Substitutions in a minibinder against PncC

The target is the nicotinamide-nucleotide amidohydrolase PncC from Verrucomicrobiota.

Target sequence: MLELKDLMLGDPPLTLAVAESVTCGRVQARIGAVRGASTFFLGGIVAYALEAKARHLGVDPDEARQANGVSQSIAEQMALGACSLFDARVGLATTGYAEPSPEHRVITPFAWWAIARRIDETRAEVTSGMIECPGAHRTAAQEAISLATVNALIRFLRRVRA

Starting binder sequence: GLEEKEKELEEELEKIRKFAKKNGYSEEAFDEIRKVLKELSKKFPEFKIVMSIFKAHSSDGKMRNRMELFILPQ

The predicted pose of the binder on its target:
């Protein structure tokens, strides 16, 4: 976590916004716990309902409905949406399942994370990955997903600053 | 005790990390790993196993699969 501030405030300095679903604010809380986070962290949103993803993050509503709000593409759209909503250079997003969901054929809790970095007014670099939490219970899965998501951000920033 | 179980689980995860690397982080290797992780999660219910699968740029610029494993208490 100490490394995060240094990576965000490199040359050029970057700003961060977060869009969460499954983690329900846990990613934002981890980032906000960094001393001096206000120098780079602009804020975040918890967009739990499908309509909230569409309305506030610009996620395609038909695609969200078809995927129940959980896919690589939805996570990437949420990350881009966080950038737009907060006018941030970097957007970080998560969406997934914190517990098994038989109706959606989810046995293992999992989530997608996505990171969007604005290159200029019209272009962004977008990357994503998936986190699986075999055997985890709901809250423990949310914490594991949150930790892995912040780790993904740090790996991304290390590459950007290399 | 719990410390002893954690050490035992971490030893099993290290075998999995080596297996994944030896097999080039292929989808076939991940499928085998998922089977083993399911059994380990039953054997060690005191812990949560996290598998993170992502693509990363290598020094040659190509995107390659990577995997991280770690444990957390329940």

Every structure here is computed, and every outcome comes from comparing predicted interfaces, with nothing measured.

The binder's R34, in helix 2, lies against target E132 and forms a salt bridge with it. Does R34K undermine what the starting design does well?

Prediction: Yes, it undermines it. The binder can no longer be placed with confidence. Lysine keeps the positive charge, so arginine's reach and broad hydrogen-bonding tip probably matter too.

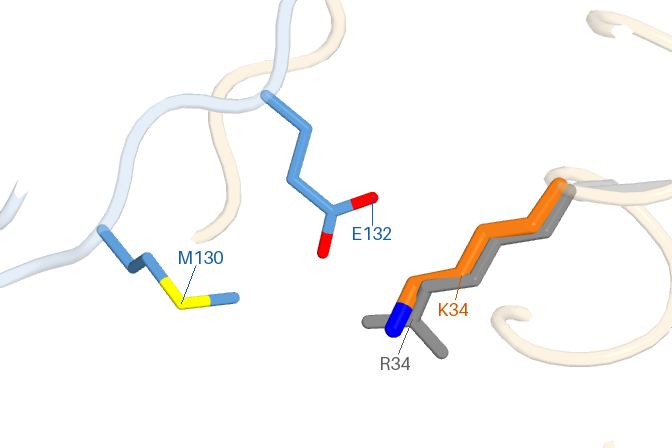
R34K is laid onto the earlier pose near target M130 and E132, with the old side chain gray, the new one orange and target residues blue. Dashes in these pictures mark polar contacts in a single prediction; the description keeps to bonds found in a majority of the models.

On strand 2, the binder's E68 makes a salt bridge with target R155. Is E68W a substitution we would regret ordering?

Prediction: Probably; modelled binding gets worse. No reliable pose emerges, perhaps because tryptophan removes the charge pairing and adds a bulky ring.

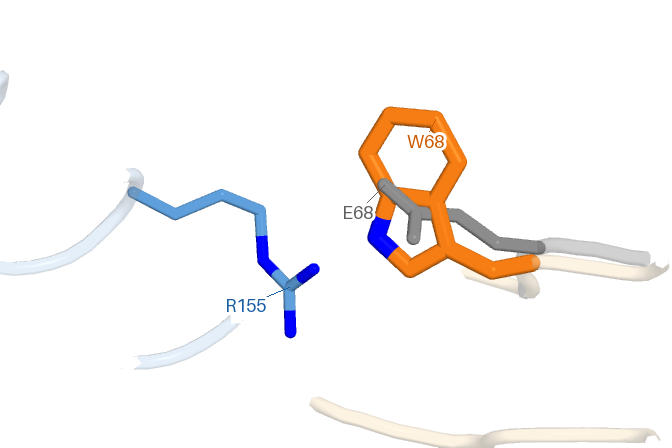
E68W is overlaid on the earlier pose beside target R155.

The binder's E6, in helix 1, has no lasting contact with the target. Could E6R boost the predicted affinity?

Prediction: Yes, by a large margin, and this design becomes the running best. R6 makes no lasting contact either. Elsewhere, binder L72 and P73 gain contacts with target E143 and L147 respectively, while binder K48 loosens from target A140. These shifts do not readily explain so large a gain; altered overall charge is one possibility.

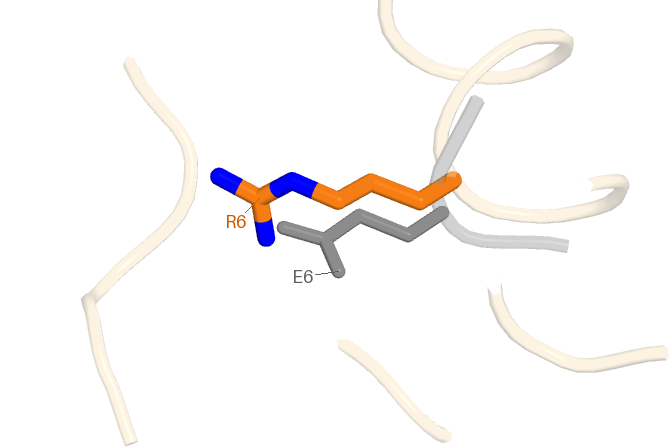
E6R is shown with no target residue near enough to draw.

The binder's F54, on strand 1, rests against target W113 and R155. Should we consider F54M a downgrade from the running best?

Prediction: Yes, a severe one. The binding arrangement becomes uncertain. A flat aromatic ring plausibly fits against tryptophan and arginine in a way that flexible methionine cannot.

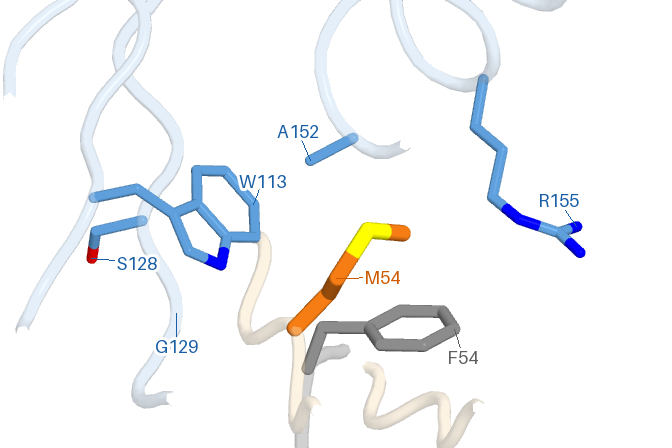
F54M is shown among target W113, S128, G129, A152 and R155.

In helix 2, the binder's L37 only grazes target P134. Does L37K undermine the running best?

Prediction: Yes, badly. The complex has no dependable pose. So light a contact hardly explains this, but leucine may also support the binder's own fold, where a charge would be costly.

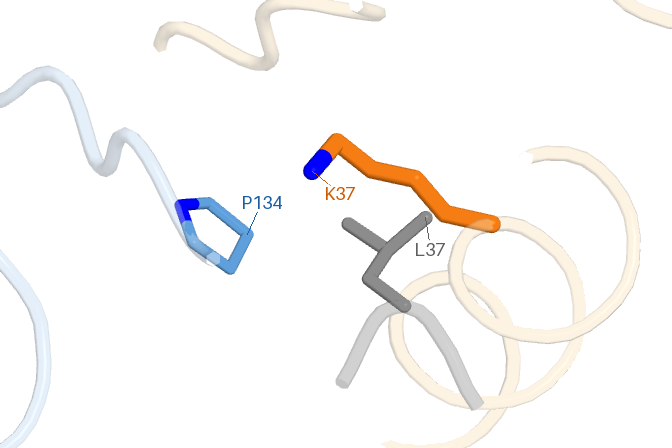
L37K appears beside target P134.

Return to the binder's R34 and its salt bridge with target E132. Would we regret ordering R34E?

Prediction: Probably; computed binding gets far worse. The binder finds no convincing placement, presumably because an attractive pair has become two negative charges facing each other.

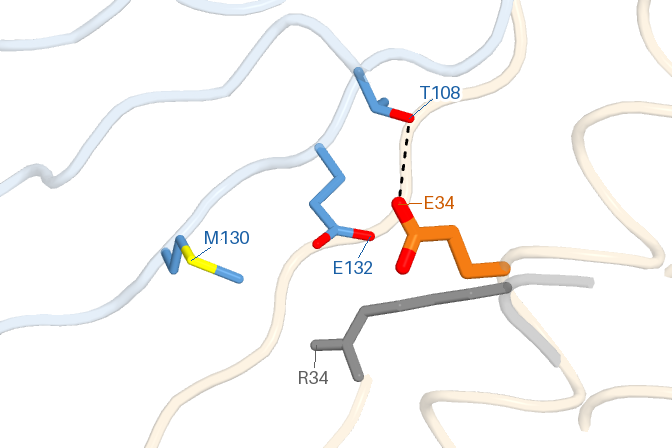
R34E is drawn with target T108, M130 and E132.

The binder's L72, on strand 2, sits against target E143 and A144. Could L72I strengthen the modelled binding?

Prediction: No, it likely weakens it greatly. The pose is no longer trustworthy. The two side chains match in size and are both hydrophobic, which points to shape: isoleucine branches closer to the backbone and may fit this target helix poorly.

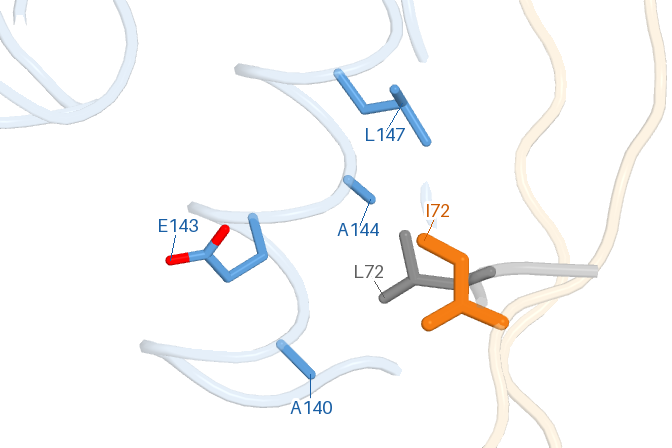
L72I is shown with target A140, E143, A144 and L147.

The binder's K38, in helix 2, brushes target I107. Should K38L count as a downgrade?

Prediction: No, it is a large upgrade, and it joins E6R in the running best. L38 lightly meets target P134 and G135, and binder H57 gains contact with target R159. A nonpolar side chain may suit this loop better than a charged one, though such faint contacts explain the gain only partly.

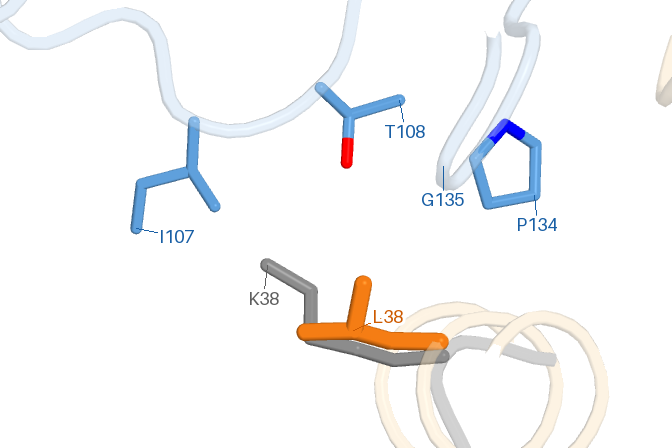
K38L appears with target I107, T108, P134 and G135.

On strand 1, the binder's I53 shares a backbone hydrogen bond with target M130. Does I53M undermine that part of the interface?

Prediction: No, it keeps pace, and the running best stands. M53 retains the bond and adds packing against target M130 and E132, while binder F54 gains contact with target W113. The backbone bond, available to either residue, is probably what counts here.

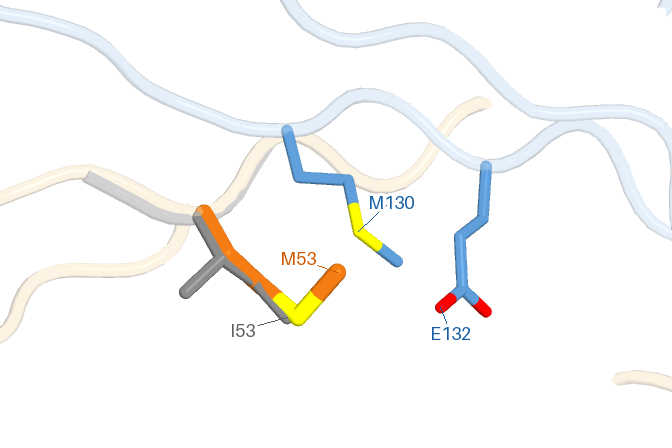
I53M is drawn beside target M130 and E132.

The binder's K48, also on strand 1, makes only glancing contact with target A136 and A140. Is K48V an order we would regret?

Prediction: No, it improves predicted binding and is carried forward. V48 settles against target A136. Binder F70 gains target A148, and binder Q74 hydrogen-bonds to the backbone of target G135 and H137. Binder L37, V50 and L72 lose contact with target P134, A144 and E143 respectively. Valine favors strands, and its compact nonpolar shape seems suited to this alanine-rich patch.

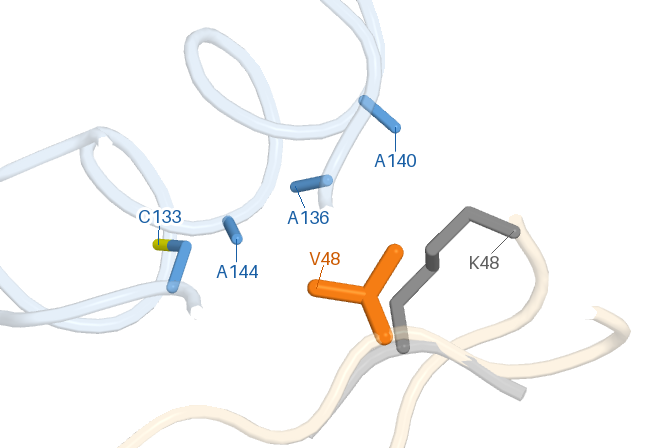
K48V is shown among target C133, A136, A140 and A144.

The binder's E68 still pairs with target R155. Could the shorter acid of E68D boost the expected affinity?

Prediction: No, binding likely stays level, and E68 remains. D68 forms the same salt bridge. Set beside the tryptophan design, this suggests that negative charge matters more than exact length.

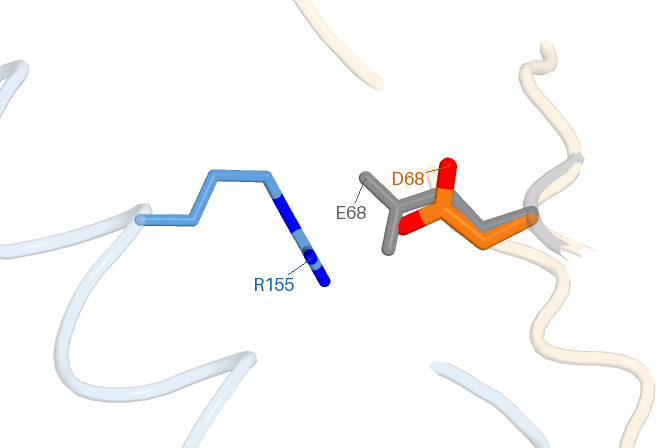
E68D appears next to target R155.

The binder's R34 continues to pack and pair charges with target E132. Is R34N a step down from the running best?

Prediction: Yes, a downgrade. N34 scarcely reaches target E132, and the salt bridge is gone. With lysine and glutamate also losing, the position appears to need both arginine's charge and its geometry.

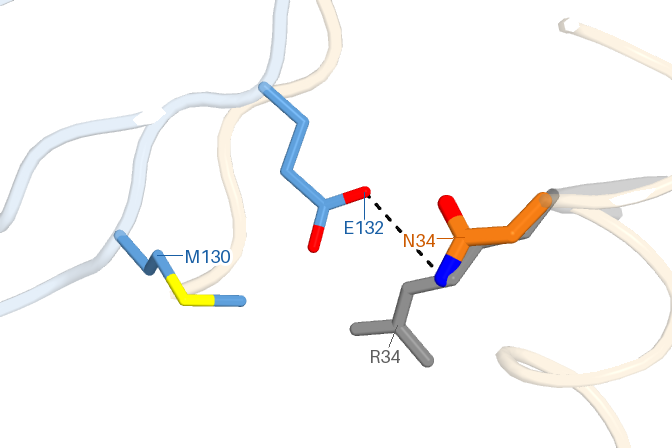
R34N is drawn with target M130 and E132.

On strand 1, the binder's S52 skims target M130, I131 and A148. Does S52L undermine what the running best does well?

Prediction: No, it keeps pace, but is not adopted. L52 nestles against target W113, I131, N151 and A152. Binder V50 regains target A144, and binder I53 adds a backbone hydrogen bond to target W113 and packing with target M130. There seems to be room for leucine, yet the added contacts bring no clear benefit.

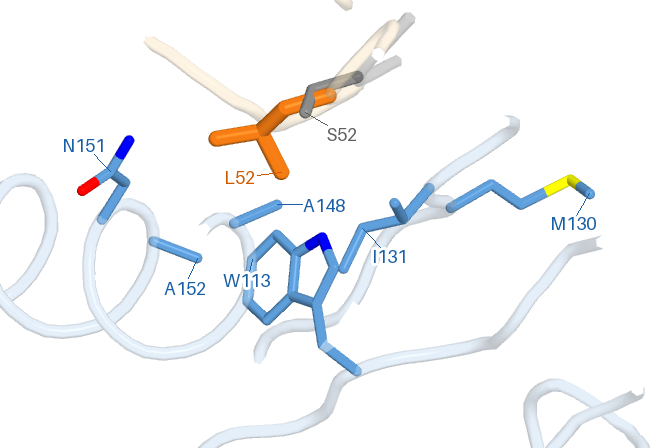
S52L is shown amid target W113, M130, I131, A148, N151 and A152.

The binder's V48 rests on target A136. Would we be sorry to have ordered V48S?

Prediction: Probably; modelled binding gets worse. S48 only brushes target A136 and A140. Binder S41 loses target P134, and binder Q74 loses its bond to target G135, although Q74 and binder V50 pick up target A140 and A144 respectively. Serine, like lysine, presumably lacks the compact hydrophobic surface that suits this patch.

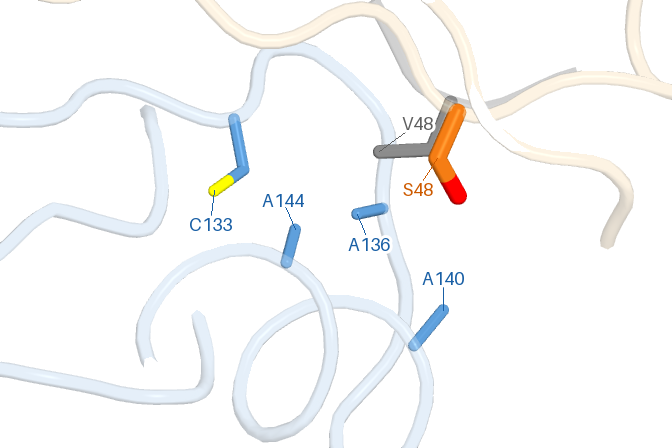
V48S appears with target C133, A136, A140 and A144.

The binder's M51, on strand 1, lies against target E132, and their backbones share a hydrogen bond. Could M51N raise the predicted affinity?

Prediction: No, it likely stays level, so M51 is kept. N51 preserves the backbone bond and trades the packing for another hydrogen bond to target E132. The exchange looks roughly even, with strand pairing probably the main contribution.

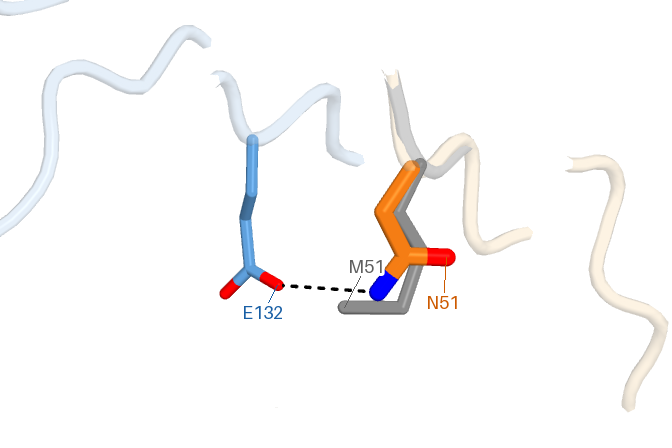
M51N is drawn beside target E132.

On strand 2, the binder's F70 covers target L147 and A148. Should F70E be considered a downgrade?

Prediction: No, essentially a lateral move, and F70 stays. E70 makes only faint contact with target L147 and N151. The contacts do not explain why losing the ring costs so little; its packing may simply be dispensable.

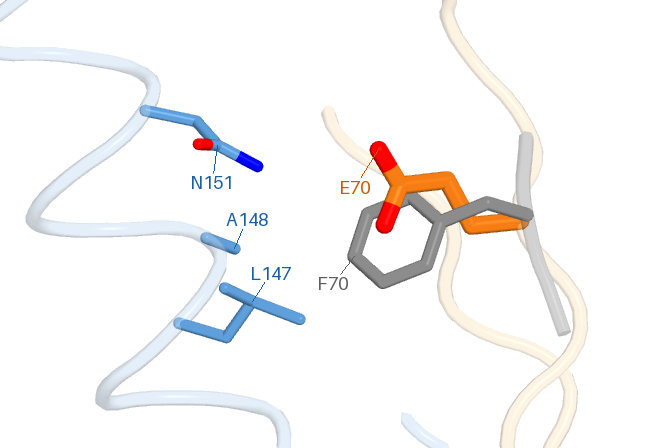
F70E is shown with target L147, A148 and N151.

In the running best, the binder's H57 on strand 1 just reaches target R159. Does H57Y undermine the design?

Prediction: No, it holds even, without displacing the running best. Y57 lies more fully against target R159. Aromatic rings often pair well with arginine, but this contact appears to contribute little.

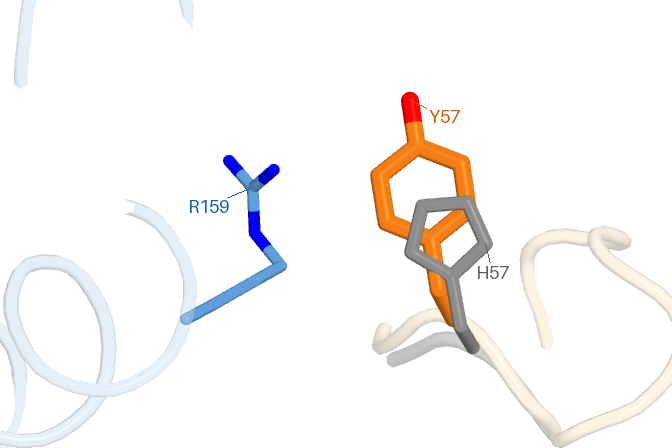
H57Y appears alongside target R159.

The binder's I49, on strand 1, lightly touches target E132, C133 and P134. Is I49R something we would regret ordering?

Prediction: Probably; computed binding gets far worse. R49 holds no stable target contact, and the binder shifts position. Binder S41, M51 and F70 lose their packing with target P134, E132 and L147 respectively. A long, charged side chain may be hard to accommodate where this strand meets the target.

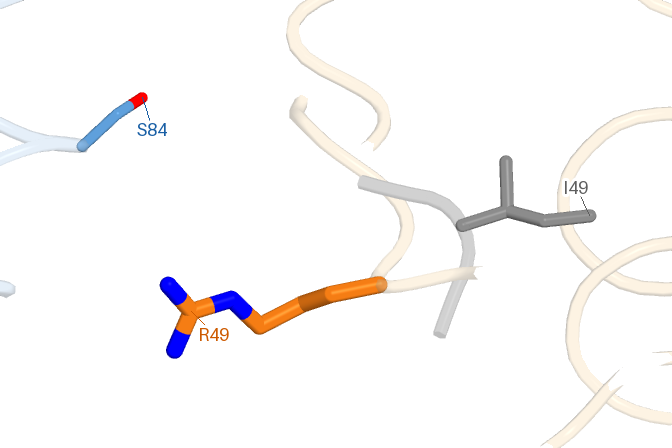
I49R is shown near target S84, with the old binder laid onto the new pose.

The best design overall is E6R/K38L/K48V. It ranks far above the start, and its interface is predicted with confidence.

Final binder sequence: GLEEKRKELEEELEKIRKFAKKNGYSEEAFDEIRKVLLELSKKFPEFVIVMSIFKAHSSDGKMRNRMELFILPQ

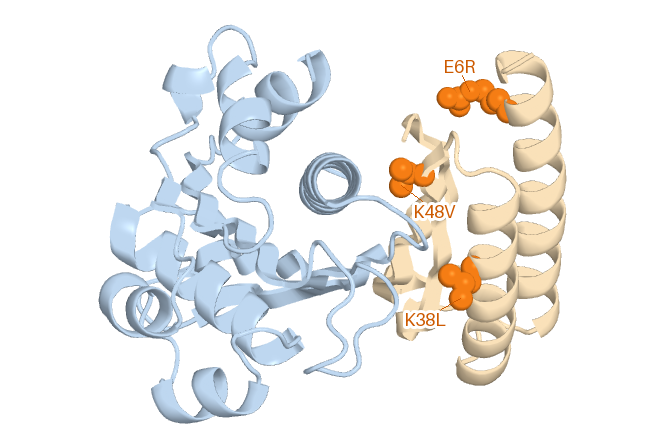
The whole final complex shows the target in pale blue and the binder in pale orange, with the E6R/K38L/K48V side chains as orange spheres.

What, then, does this target want from a binder? The predictions favor a strand whose backbone at positions 51 and 53 pairs with target E132 and M130, with some freedom in those side chains. They also favor two charge pairs: arginine specifically at binder position 34 for target E132, and an acid of either length at binder position 68 for target R155.

For packing, they favor the binder's aromatic F54 against target R155, its L72 against target A144 and L147, and a compact hydrophobic V48 against target A136. Near the target's P134 loop, they prefer nonpolar residues at binder positions 37, 38 and 49, however light the contacts look. Arginine is also favored over glutamate at binder position 6, for reasons the contacts leave open, while positions 52, 57 and 70 tolerate the substitutions tried.

The predictions argue against breaking either salt bridge, placing positive charge at binder positions 37, 38 or 49, making position 48 polar, and assuming that mild-looking substitutions such as R34K, F54M and L72I are harmless.